# Designing a minibinder against an MmcQ/YjbR family protein

A tyrosine on a loop offers a binder both a broad ring to lean on and a hydroxyl to hydrogen bond with. Such a tyrosine marks the site on our target, an MmcQ/YjbR family DNA-binding protein from Maricaulaceae.

Target sequence: MHKDLPELIAYALTLPEASEHHPWGDIAIKVGGKKTFVFMSGGRSGTGCAITAKLPESGQAVLSVHEFASPAGYGLGKSGWVYACFEEGEDAPVELLKGWIDESWRAIAPKALVKAFSAGVQPR

Starting minibinder, 92 residues: GEEEEARRLLRLLKRALRRVKDREAFEKIRRYVREAKNVSGDDKMMFLAFVAQELEKAGLLSPELKELVENIDEAEADIIFEELEEFVEKRQ

The predicted pose of the binder on its target:
Amino acid sequence: MHKDLPELIAYALTLPEASEHHPWGDIAIKVGGKKTFVFMSGGRSGTGCAITAKLPESGQAVLSVHEFASPAGYGLGKSGWVYACFEEGEDAPVELLKGWIDESWRAIAPKALVKAFSAGVQPR
Amino acid sequence: GEEEEARRLLRLLKRALRRVKDREAFEKIRRYVREAKNVSGDDKMMFLAFVAQELEKAGLLSPELKELVENIDEAEADIIFEELEEFVEKRQ
């Protein structure tokens, strides 16, 4: 497992109603046990740090500024999903990617949950 | 049109699926197809992407099939998954 991947997974799981799922080897973090808001994996090599997140707010800027970012494959880019992969031995920009995780969660979580979280109320 | 493209995509998907020999890979695809009927929006498109990814890992995602997957919309994906469910359930 790429050295930065565990920190990203742990971060995603701090978000309200987040849970970890393994659709046959990859990592999907879902909100409310139903809707996936971020995918993570070892990438094509199996040893990298790959992340796919929905970025309706920052995605166009991210795609224009960061060479490592591309529209998610198989048509998901049309829905605002963005992909990045960092090789074994390459540092992932963890703080930037936590921002991707935050934006994706806000885009996909139920509106009431987002509103409660923004007001500082944490689900028990 | 859109209906014509969805039918072509379905034919190519079925052809590729018949060639999947790895039982574990096919069971992943069958599960994705089953789960896709219970979701909408991005999650349904994501299950289509998962099916395409498994076919690509198996060397069964032709350039034409990949292009059709990349250009399908949610309404077409609904049609595809309705037809695929019957297809994958019949296979042992």

Nothing here is measured; every structure and outcome is a computed prediction.

That tyrosine is the target's Tyr74, met by binder helices 3 and 4. Helix 3 also covers the target's Phe39, Leu76 and Trp81, while helix 2 rests against target Trp24. Each trial makes replacements in the working design, the best binder so far.

## Trial 1

Problem: How does binding shift, if at all, with Lys28Ser and Asp43Glu?

Solution: It is predicted to shift downward. Binder Lys28, in helix 2, lies against target Trp24, and binder Asp43, in helix 3, grazes target Lys34, Lys35 and Thr36. The variant has no reliable placement, and neither replacement can be blamed alone.

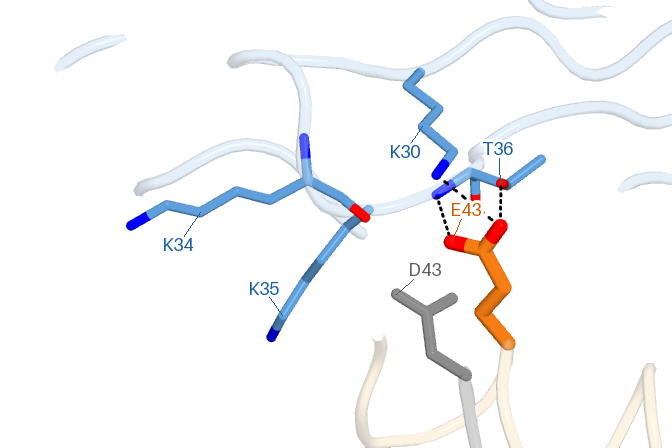
Asp43Glu near target Lys34, Lys35 and Thr36, with the old side chain gray, the new orange and target residues blue. These views use one predicted model apiece and draw its polar contacts as dashes; the text counts only contacts that most of the models share.

## Trial 2

Problem: Does Lys28Glu hold the target more firmly than the working design does?

Solution: No, less firmly in the prediction, with the pose uncertain. Lysine's long chain and positive charge both suit an aromatic ring like target Trp24; shorter, negative glutamate probably suits it less.

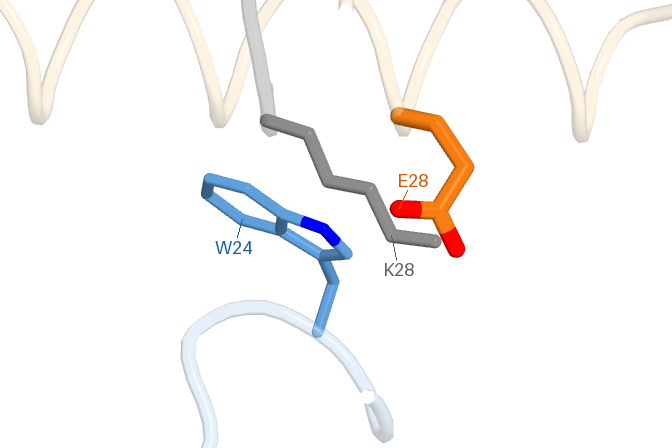
Lys28Glu beside target Trp24.

## Trial 3

Problem: Should Asp43Ile be avoided?

Solution: Yes, predicted binding drops sharply, and no dependable pose emerges. Aspartate's light contacts hardly explain so large a loss, though its charge may complement target Lys34 and Lys35 as nonpolar isoleucine cannot.

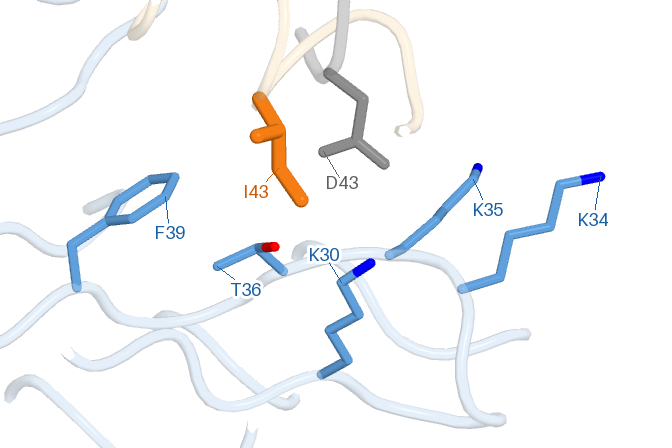
Asp43Ile near target Lys34, Lys35, Thr36 and Phe39.

## Trial 4

Problem: Which way does binding move with Lys28Leu and Met46Thr?

Solution: Far downward, as modelled. Binder Met46, in helix 3, nestles among target Thr36, Phe39, Leu76 and Trp81. Short, polar threonine probably fills that space poorly, but the pose is unresolved and binder Lys28 changes too.

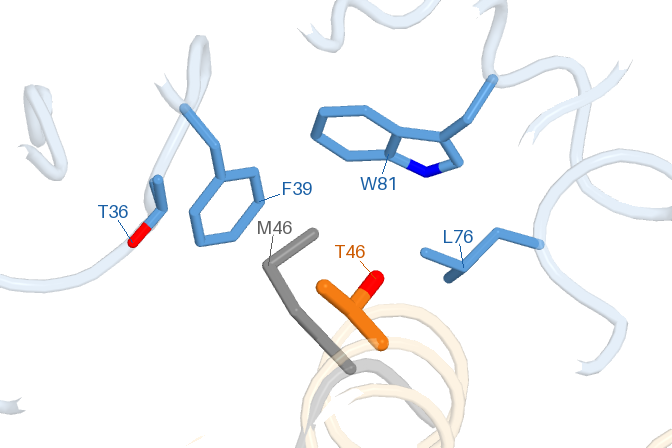
Met46Thr among target Thr36, Phe39, Leu76 and Trp81.

## Trial 5

Problem: Is the target bound more firmly with Asp43Gly?

Solution: No, far less firmly by prediction, without a settled pose. Glycine removes the carboxylate near the target's lysines and may also loosen helix 3. Alongside isoleucine, it suggests that aspartate itself matters.

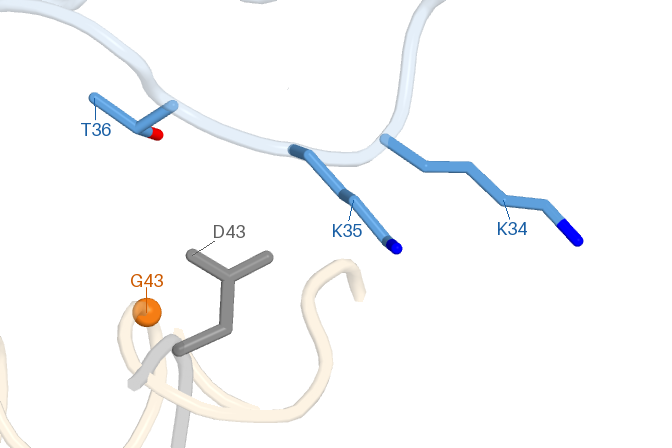
Asp43Gly near target Lys34, Lys35 and Thr36.

## Trial 6

Problem: Should we steer clear of Met46Val?

Solution: Yes, computed binding drops, and the placement becomes doubtful. Valine is hydrophobic but short and branched, so methionine's reach toward target Leu76 and Trp81 probably counts.

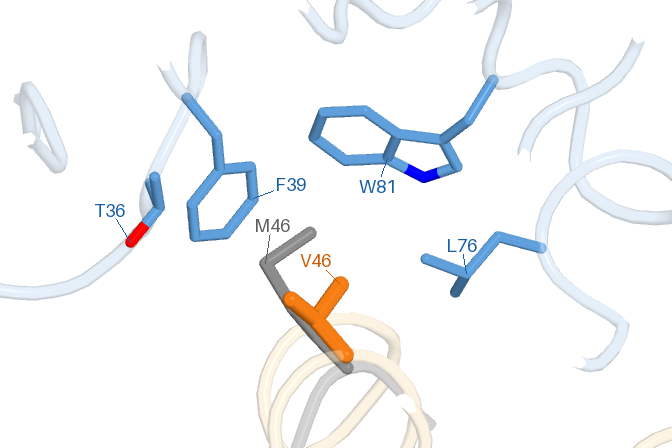
Met46Val among target Thr36, Phe39, Leu76 and Trp81.

## Trial 7

Problem: Does binding shift with Asp42Glu?

Solution: It shifts downward in the model. Binder Asp42, in helix 3, forms a salt bridge with target Lys54 and touches target Trp81. Glutamate keeps the charge, so its extra length may be the trouble, though no trustworthy pose confirms this.

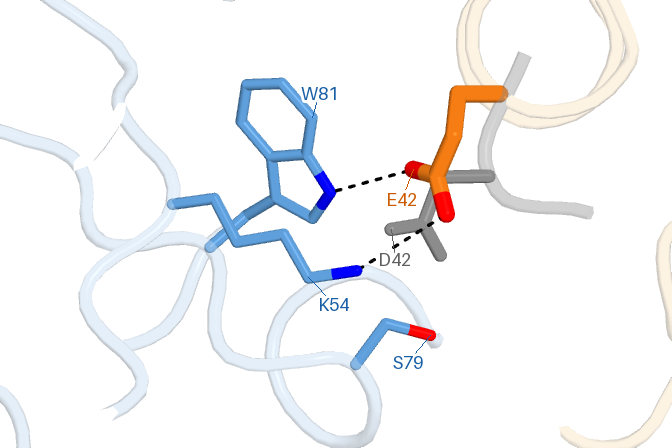
Asp42Glu near target Lys54, Ser79 and Trp81.

## Trial 8

Problem: Do Met45Phe and Gln53Leu give a firmer hold?

Solution: No, the expected hold is far weaker. In helix 3, binder Met45 brushes target Leu76, and binder Gln53 leans on target Tyr74. Added bulk or lost polarity could be responsible; the uncertain structure cannot separate them.

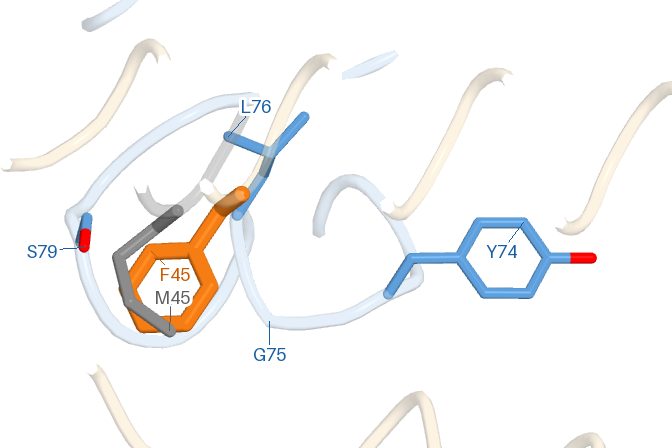
Met45Phe near target Tyr74, Gly75, Leu76 and Ser79.

## Trial 9

Problem: Is Ala49Gln one to avoid?

Solution: Yes, predicted binding falls steeply, leaving no convincing pose. Binder Ala49, in helix 3, tucks its methyl against target Tyr74 and Leu76, where glutamine probably lacks room.

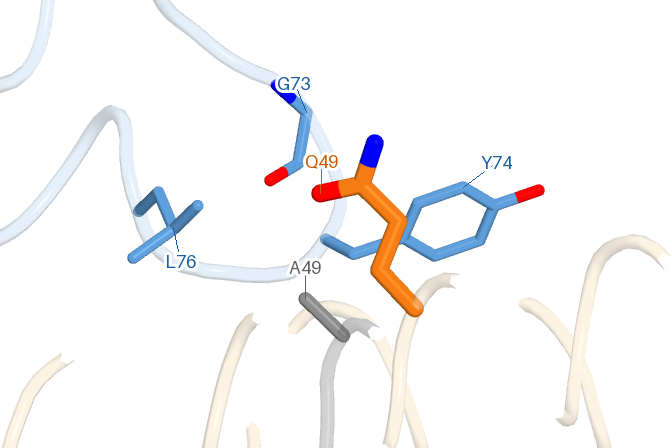
Ala49Gln beside target Gly73, Tyr74 and Leu76.

## Trial 10

Problem: How does binding respond to Gln53Glu?

Solution: It is predicted to shift upward, and Glu53 enters the working design. Both side chains rest on target Tyr74, so the contacts leave the gain unexplained. Attraction to the target's nearby Arg44 is one possibility.

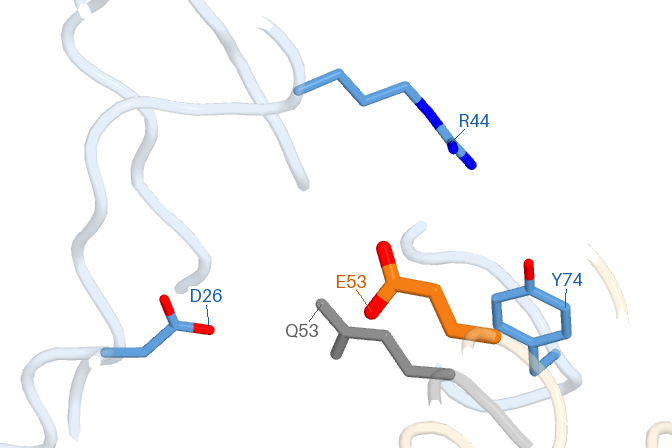
Gln53Glu near target Asp26, Arg44 and Tyr74.

## Trial 11

Problem: Does Ala52Val leave the target more firmly bound?

Solution: No, much less firmly, as computed. Valine still meets target Tyr74 from helix 3, but binder Glu53 and Leu61 lose that ring, and binder Ala49 loses target Leu76. The extra bulk seems to wedge the surfaces apart.

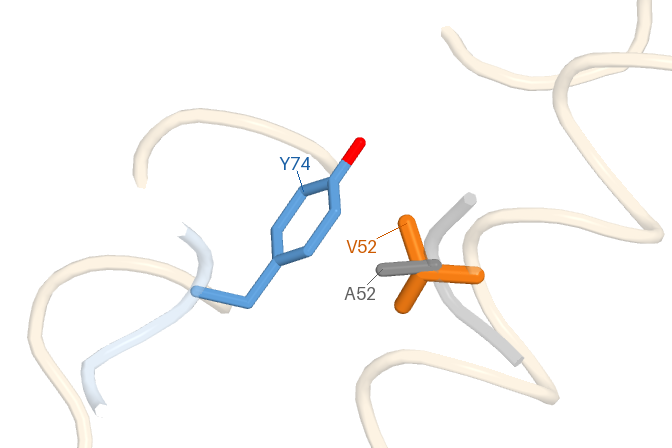
Ala52Val beside target Tyr74.

## Trial 12

Problem: Should Ala49Leu with Lys57Asn be avoided?

Solution: Yes, modelled binding drops greatly, and the pose is unreliable. Binder Lys57, in helix 3, only skims target Arg44. Crowding at binder position 49 would fit the glutamine result, but the pair prevents a firm attribution.

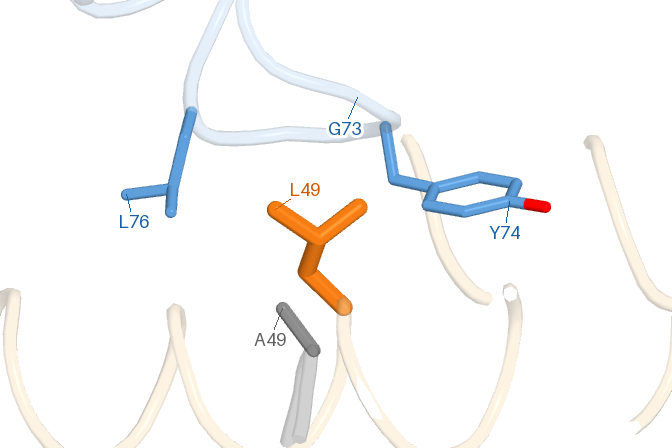
Ala49Leu beside target Gly73, Tyr74 and Leu76.

## Trial 13

Problem: Where do Met46Trp and Val69Trp take binding?

Solution: Downward, by prediction. Binder Trp46 keeps methionine's partners and adds target Thr52, while binder Trp69, in helix 4, presses on target Tyr74, which valine only grazes. Binder Glu70 gains a hydrogen bond to that tyrosine's backbone but leaves target Gly75, and its backbone bond to target Lys78 passes to binder Asn71. The added contact apparently fails to repay the rearrangement.

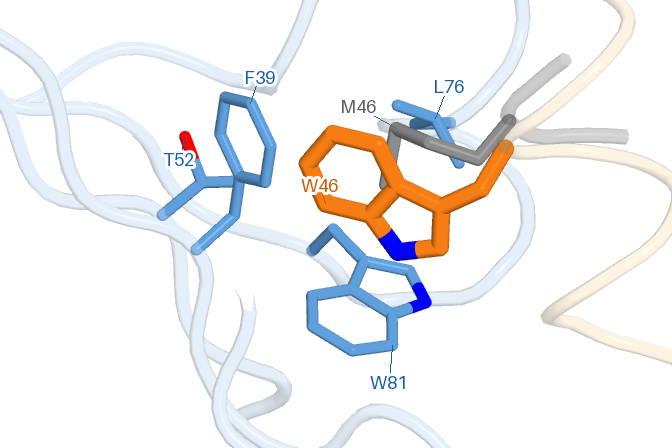
Met46Trp among target Phe39, Thr52, Leu76 and Trp81.

## Trial 14

Problem: Is the grip firmer with Glu53Met?

Solution: No, the predicted grip is weaker. Methionine keeps the contact with target Tyr74, which suggests that glutamate's charge contributes something beyond packing.

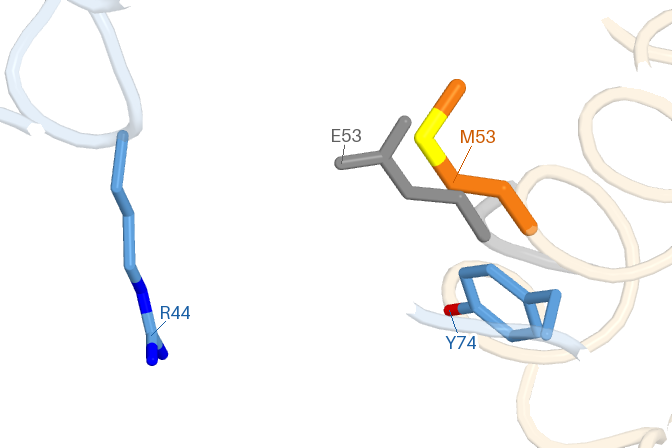
Glu53Met near target Arg44 and Tyr74.

## Trial 15

Problem: Should we avoid Ser40Glu with Phe47Met?

Solution: No, the pair boosts predicted binding, and both join the working design. Binder position 40, in a loop, makes no lasting target contact before or after. In helix 3, flexible Met47 reaches target Trp24, which phenylalanine does not steadily touch. That may help, but neither replacement is tested alone.

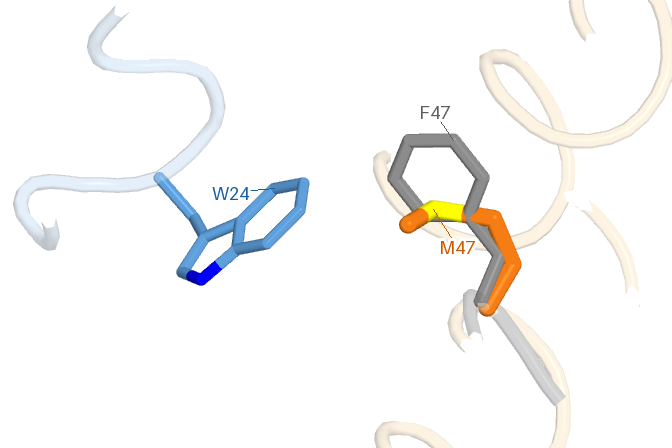
Phe47Met beside target Trp24.

## Trial 16

Problem: What shift, if any, follows Met46Asp and Ala52Leu?

Solution: Computed binding shifts far downward, with no secure placement. Aspartate brings charge toward the target's hydrophobic Phe39, Leu76 and Trp81, while leucine adds bulk beside target Tyr74. Either could be costly.

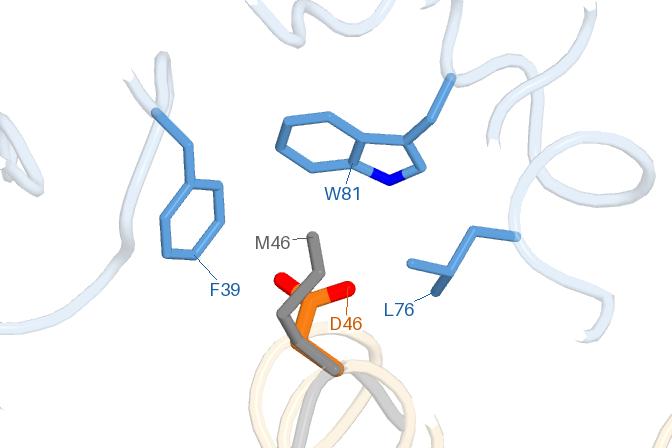
Met46Asp, laid onto the earlier design's pose, among target Phe39, Leu76 and Trp81.

## Trial 17

Problem: Do Val69Arg and Glu70Asp secure the target more firmly?

Solution: No, far less firmly in the model. Arginine lies against target Tyr74, but the shorter Asp70 in helix 4 loses target Tyr74 and Gly75, keeping only its backbone hydrogen bond to target Lys78. Binder Ala49 also loses target Leu76, and binder Glu53 loses the tyrosine, suggesting that the disturbance spreads to helix 3.

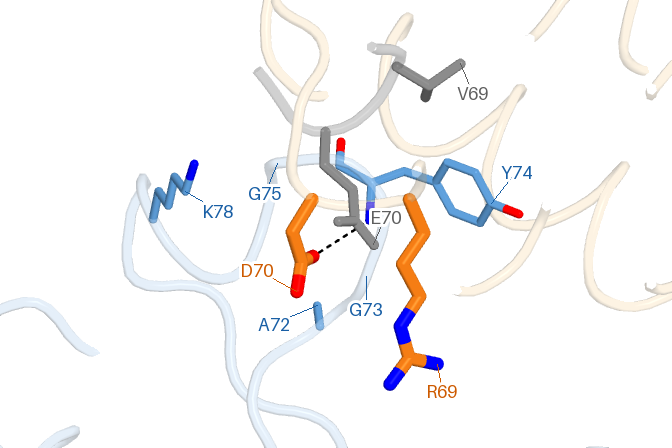
Glu70Asp and Val69Arg near target Tyr74, Gly75 and Lys78.

## Trial 18

Problem: Should Val69Ile be avoided?

Solution: Not necessarily; it is predicted to be about neutral, and the working design keeps valine. These similar side chains both just brush target Tyr74. Binder Lys66 gains contact with that ring, without evident benefit.

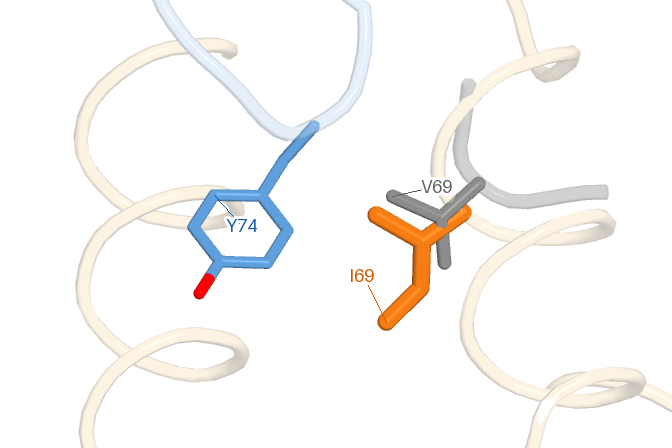
Val69Ile beside target Tyr74.

## Trial 19

Problem: How does binding shift with Arg31Phe?

Solution: Upward, as predicted, and the replacement is kept. In helix 2, arginine scarcely reaches target Trp24, whereas phenylalanine settles against target Pro23 and Trp24, and binder Lys28 regains the tryptophan. An aromatic ring plausibly suits this nonpolar stretch of loop.

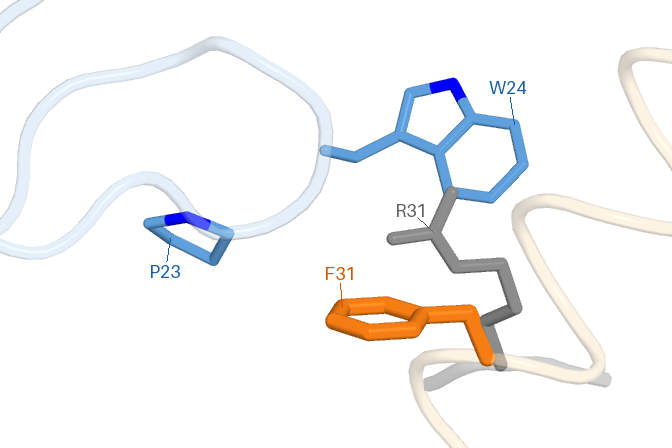
Arg31Phe beside target Pro23 and Trp24.

## What the target wants

The best design carries Arg31Phe, Ser40Glu, Phe47Met and Gln53Glu. It is predicted to bind far better than the start, with a confidently modelled interface.

Final sequence: GEEEEARRLLRLLKRALRRVKDREAFEKIRFYVREAKNVEGDDKMMMLAFVAEELEKAGLLSPELKELVENIDEAEADIIFEELEEFVEKRQ

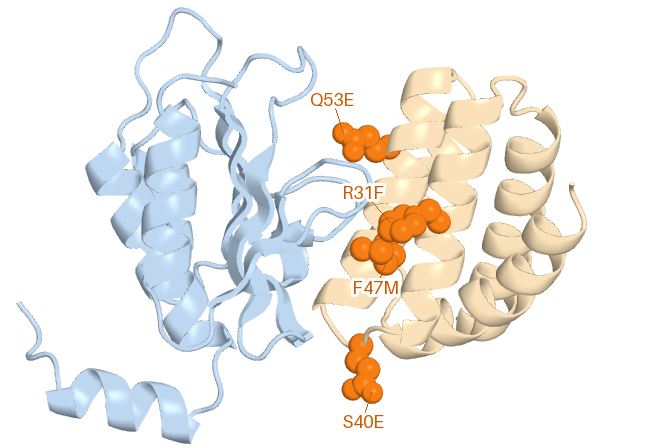
The final complex, target pale blue and binder pale orange, with side chains that differ from the start as orange spheres.

Around target Tyr74, the predictions favor small binder residues, Ala49 and Ala52, bordered by Leu61 and the acidic Glu53, Glu56 and Glu70. Binder Glu56 hydrogen bonds to the tyrosine and forms a salt bridge with target Arg44, while binder Glu70 and Asn71 hold target Lys78.

Over the target's Phe39, Leu76 and Trp81, they favor the binder's long, flexible Met46 and aromatic Phe50. Short acids sit alongside: binder Asp42 pairs with target Lys54, and binder Asp43 hydrogen bonds to target Thr36 in the final model. At target Trp24, they favor binder Phe31 and Lys28; binder Met47 no longer shows a steady contact there.

The predictions argue against enlarging either alanine, shortening Met46, replacing either aspartate or giving up the charge of Glu53.